Substitutions in a nanobody directed against YceD

A tryptophan on a β-strand marked the modelled nanobody site on the target, the large ribosomal RNA subunit accumulation protein YceD from Sutterellaceae. Every structure and binding outcome described here came from computation, and none from experiment.

Target sequence: MSAVQIDVFRLSKERGTASGKFTAAELPLLAGHDGQFTEGQVEWSATGTEGRKHLAGAILRIEGKLIGSCCRCGDPLTVDVHLKTSFLFTKTESEADSMPISEDGEDEVVVGSSHFDVANWVQEELLLKLPLYPAHDVCKAPELPTDEEEELEDARPNPFAVLSSLKKH

Starting nanobody sequence: QVQLVESGGGLVQAGGTLKLSCAASGSISRFDLMAWYRQAPGKQRELVASITSAGDIEYADSVKGRFTISKDNAENTLYLRMNSLKPEDTAVYYCKAIKILSNVTWEYWGQGTQVTVSS

Residues were numbered sequentially along each chain, without an antibody scheme. In the starting model, the binder's third complementarity-determining loop (CDR3) ran alongside a target strand, with T105 and E107 making backbone hydrogen bonds to target S19 and T17. Binder V104 rested on target A18 and the tryptophan, W44, while binder W106 and Y108 covered adjoining surface. Each variant was made from and compared with the incumbent, the best design up to that point.

1. T105A shortened a binder threonine whose backbone paired with that of target S19. Predicted binding was weaker, and the starting design remained the incumbent. The variant could not be placed reliably. Alanine can make the same backbone bond, so the loss may have reflected threonine's greater preference for an extended strand.

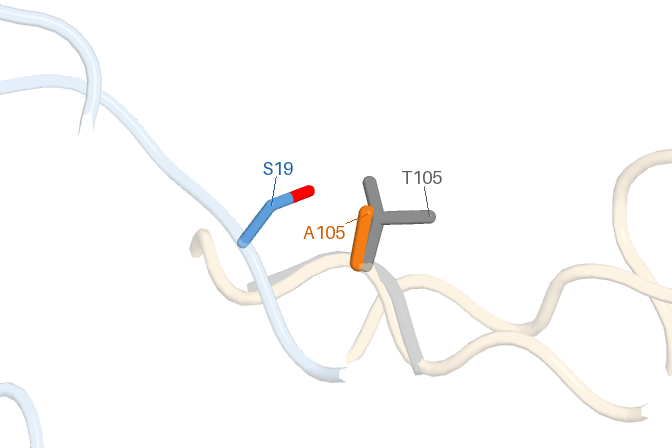
T105A beside target S19, with the old side chain in gray, the new one in orange and the target in blue. These views use one predicted model apiece and draw its polar contacts as dashes; the text goes by what most predictions agree on, which may be fewer bonds.

2. S102R put a long, cationic side chain in place of a serine that only grazed target V4. The substitution was predicted to impair binding and was dropped. No dependable binding geometry emerged, and the serine's marginal contact did not explain the result.

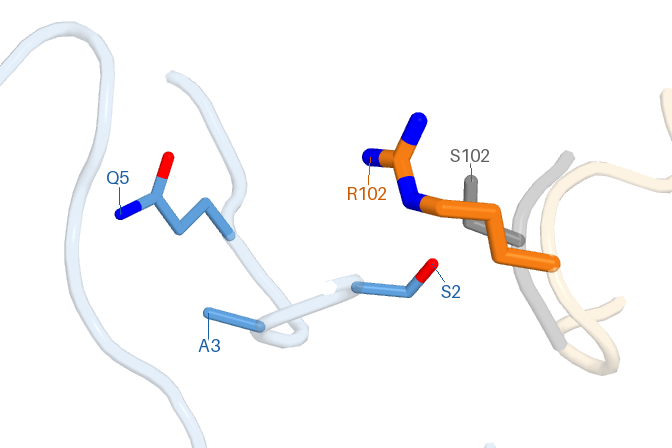
S102R superimposed on the earlier design's pose, near target S2, A3 and Q5.

3. Y108W enlarged an aromatic residue that lay against target E14 and G16. Computed binding went up, and this variant became the incumbent. The binder shifted, with W108 lying on G16 and hydrogen-bonding to E14. The indole probably suited this spot because it offers both a donor for the glutamate and a broad face to cover the glycine.

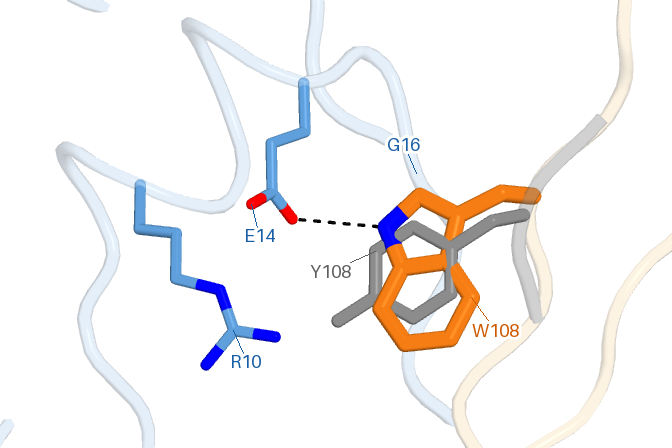
Y108W with target R10, E14 and G16.

4. W106Y exchanged the tryptophan that contacted target I6, L11 and A18 for tyrosine. Predicted binding was much stronger, and the substitution was carried forward. The binder moved again, leaving Y106 against I6 and A18. The smaller ring may have let the loop settle more comfortably while still covering this hydrophobic patch.

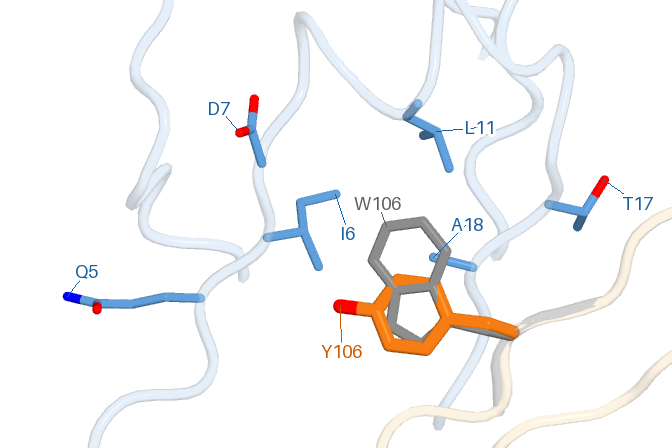
W106Y among target residues including I6, L11 and A18.

5. E107Y replaced a glutamate that leaned on target T17 and shared a backbone hydrogen bond with it. Computed binding went down sharply, so E107 was kept. The variant had no trustworthy placement. A bulky ring may have fitted poorly beside the paired strands, although loss of the charge could also have mattered.

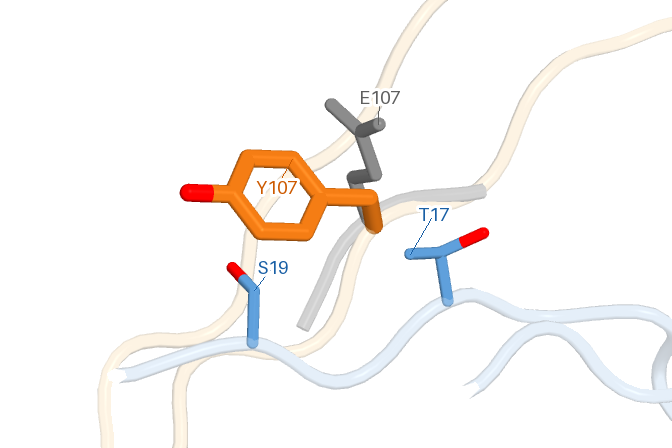
E107Y overlaid on the earlier design's pose, with target T17 and S19.

6. I98V+N103R altered an isoleucine with no consistent target contact and an asparagine that brushed target S19 and G20. The pair was predicted to improve binding, and both substitutions entered the incumbent. V98 still made no lasting contact, whereas R103 lay against target V4, hydrogen-bonded to the K21 backbone and formed a salt bridge with E26. Binder Y106 also gained contact with target L11. These contacts suggested a role for the arginine, but neither substitution was tested alone.

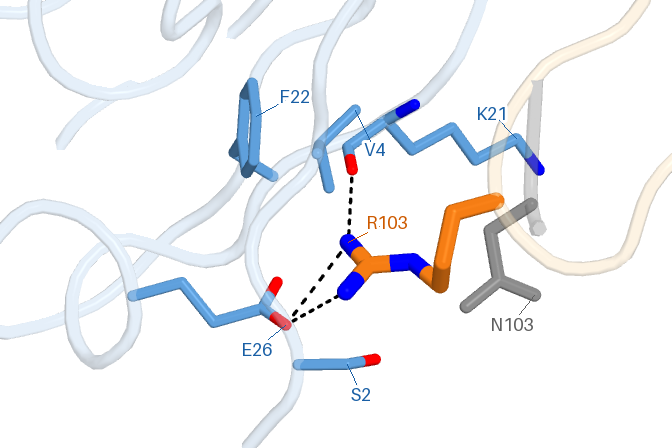
N103R with target S2, V4, K21, F22 and E26.

7. V104F introduced a phenyl ring where valine nestled among target I6, A18 and W44. Predicted binding was far weaker, and the variant was set aside. Its position on the target was uncertain. The space beside W44 was probably too tight for the ring, despite its suitable hydrophobicity.

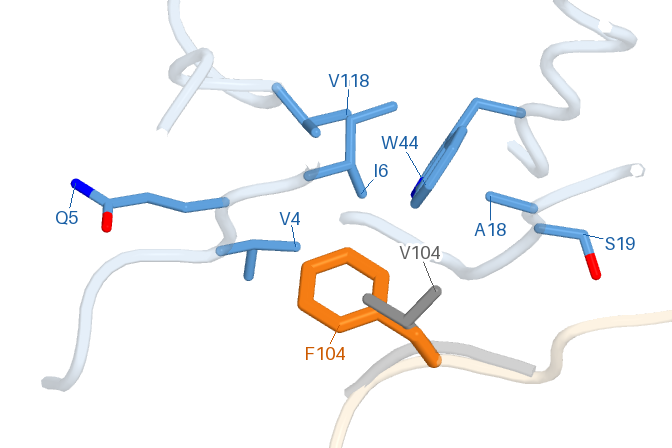
V104F placed on the earlier design's pose, among target residues including I6, A18 and W44.

8. V104T swapped a methyl group for a hydroxyl on the same valine, which faced target I6, A18 and W44. This was predicted to impair binding severely, and valine stayed. No convincing complex was obtained. Because threonine nearly matches valine in shape, the likely cost was burial of a polar group in nonpolar surroundings.

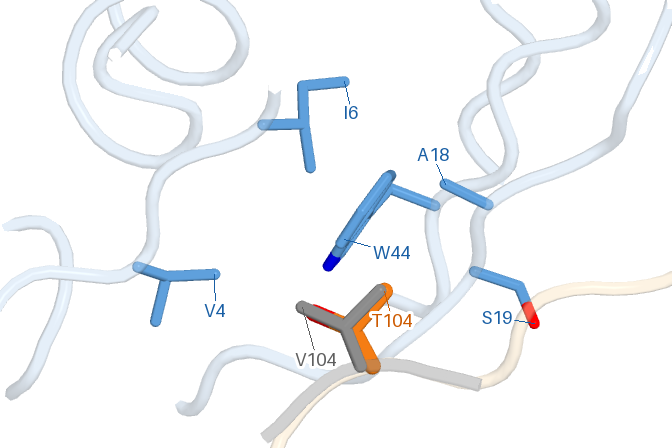
V104T on the earlier design's pose, with target V4, I6, A18, S19 and W44.

9. Y106S removed the ring that covered target L11 and A18, leaving a hydroxyl on a short side chain. Computed binding fell steeply, and the incumbent was unchanged. The model gave no reliable arrangement. Serine was presumably too small and polar to cover the hydrophobic patch.

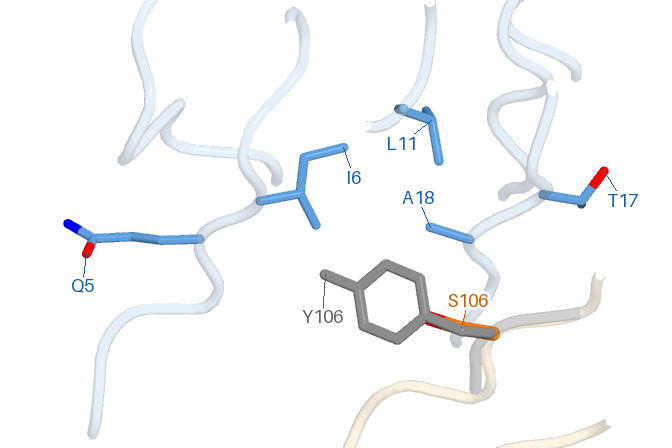
Y106S superimposed on the earlier design's pose, near target I6, L11 and A18.

10. W108Y restored the original tyrosine in place of the tryptophan that hydrogen-bonded to target E14 and rested on G16. The reversion weakened predicted binding, so W108 was retained. Y108 touched both target residues but lacked the hydrogen bond. This agreed with variant 3 and supported the inference that the indole's bond to E14 was useful.

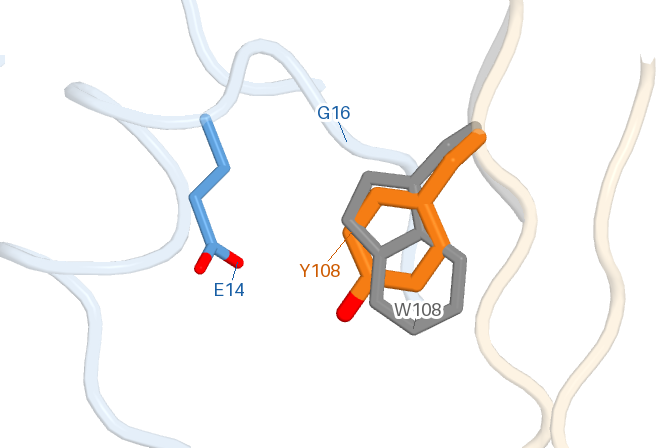
W108Y beside target E14 and G16.

11. Y106S+E107L changed both the tyrosine on target L11 and A18 and the glutamate paired with target T17. Predicted binding was much weaker, and neither substitution was kept. The binder could not be positioned with confidence. Y106S alone had already caused a large predicted loss; leucine did not rescue it, and its own effect remained unknown.

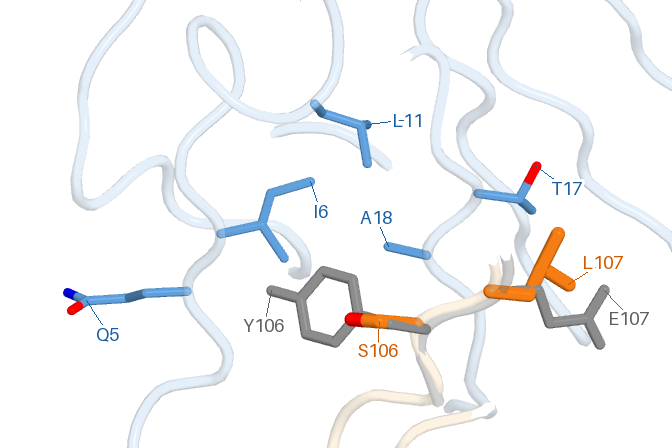
Y106S+E107L overlaid on the earlier design's pose, near target L11, T17 and A18.

12. Y106N placed a short amide where the tyrosine ring met target L11 and A18. Computed binding went down markedly, and tyrosine was retained. No well-defined placement resulted. Like serine, asparagine probably offered too little nonpolar surface for these target residues.

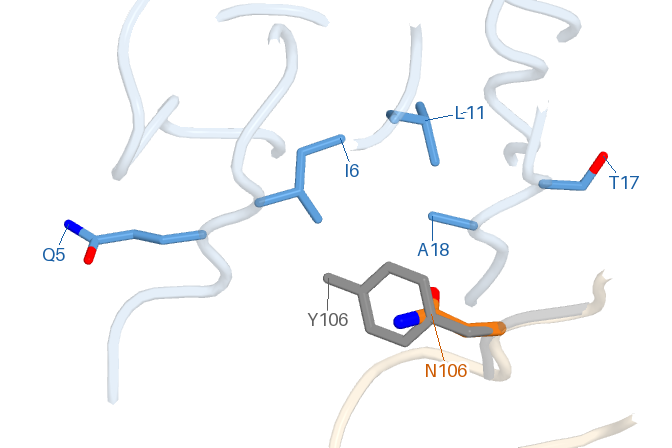
Y106N on the earlier design's pose, with target Q5, I6, L11, T17 and A18.

13. Y106M+E107L put nonaromatic, hydrophobic side chains at the positions that contacted target L11 and A18, and target T17, respectively. Together they were predicted to impair binding greatly, and the incumbent stood. The binder was displaced: M106 met target P142 and P145, outside the original site, and L107 had no persistent partner. Hydrophobicity alone seemed insufficient to hold the loop in place, although the two effects could not be separated.

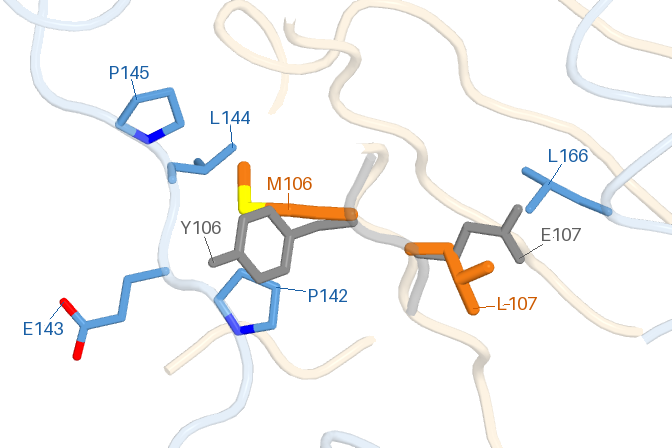
Y106M+E107L with the old binder laid onto the new pose, near target P142, E143, L144, P145 and L166.

14. Y106Q substituted a longer, flexible amide for the ring on target L11 and A18. Predicted binding was far weaker than the incumbent's, and the variant was discarded. Q106 only skimmed target T17 and A18, and binder V104 lost contact with target I6. The ring may therefore have supported neighboring packing as well as supplying its own.

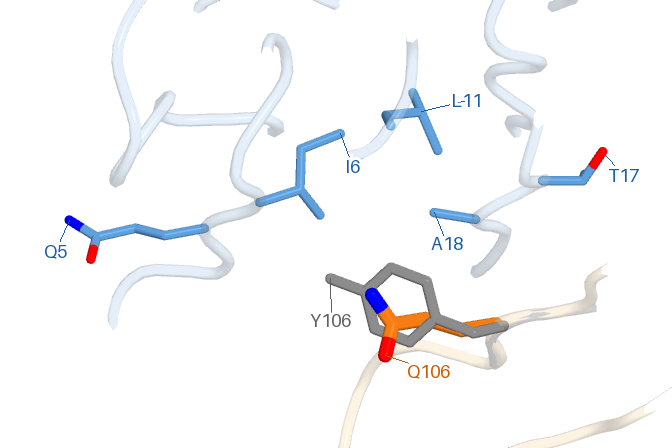
Y106Q with target Q5, I6, L11, T17 and A18.

15. R103L replaced the arginine that engaged target V4, the K21 backbone and E26. Computed binding went down, and arginine was kept. L103 lay against target S2 and V4 but made neither the hydrogen bond nor the salt bridge, and binder V104 no longer reached target I6. Nonpolar contact apparently did not make up for the lost polar interactions.

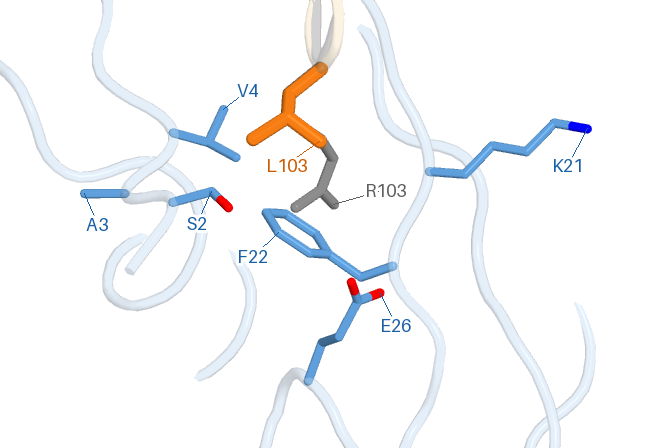
R103L near target residues including S2, V4, K21 and E26.

16. R103K+T105Q changed the arginine that contacted target V4, K21 and E26, along with the threonine paired with target S19. The combination was predicted to impair binding strongly and was not adopted. K103 kept the V4 contact and the E26 salt bridge but lost the bond to the K21 backbone. Q105 preserved the strand pairing and added a backbone-mediated hydrogen bond with S19. Loss of arginine's branched hydrogen-bonding group or threonine's strand preference may have contributed, but the contacts did not readily explain so large a change.

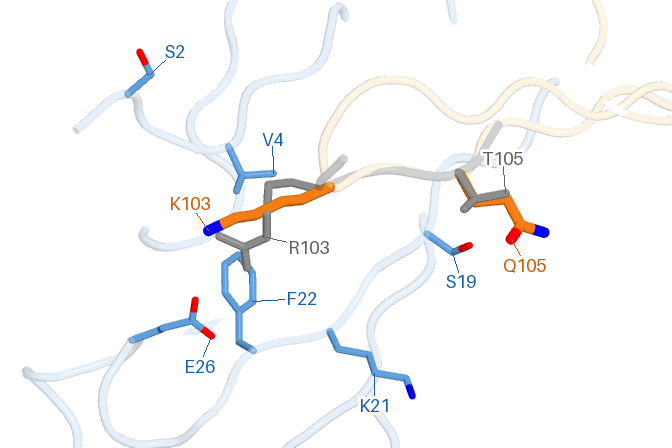
R103K+T105Q near target residues including V4, S19, K21 and E26.

The best design overall was variant 6, which carried I98V+N103R+W106Y+Y108W. Its predicted binding was much stronger than that of the starting nanobody, and its interface was modelled with confidence. Outside CDR3, binder Q1 rested on target K13 and E14, and the backbone of binder V2 hydrogen-bonded to E14.

Final nanobody sequence: QVQLVESGGGLVQAGGTLKLSCAASGSISRFDLMAWYRQAPGKQRELVASITSAGDIEYADSVKGRFTISKDNAENTLYLRMNSLKPEDTAVYYCKAVKILSRVTYEWWGQGTQVTVSS

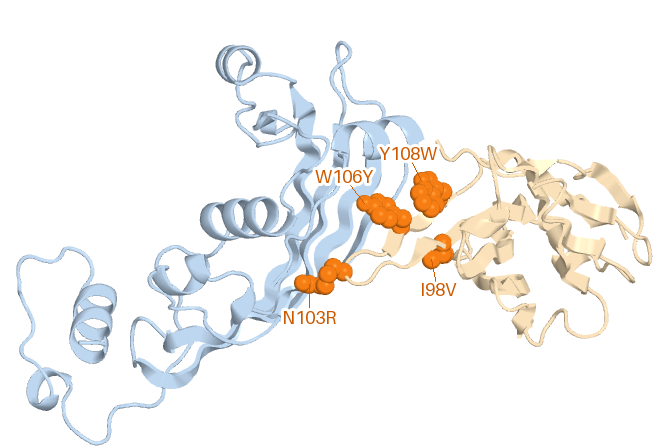
The final complex, with the target in pale blue, the binder in pale orange and side chains that differ from the start as orange spheres.

The predictions favored an extended CDR3 in which binder positions 103 to 108 carried the interface. Threonine at 105 and glutamate at 107 were the preferred residues for backbone pairing with target S19 and T17. Position 104 called for a small, nonpolar side chain, valine, against target I6, A18 and W44. Position 106 called for an aromatic ring over target L11 and A18, with tyrosine preferred to tryptophan. At either end, the favored side chains combined packing with a polar link to a target glutamate: arginine at 103 reached E26 and the K21 backbone, and tryptophan at 108 reached E14.

The predictions argued against added bulk or polarity at binder position 104, nonaromatic polar residues at 106 and tyrosine at 107, all of which carried large computed penalties. Arginine at 102, leucine at 103, alanine at 105 and tyrosine at 108 were also disfavored, though less severely.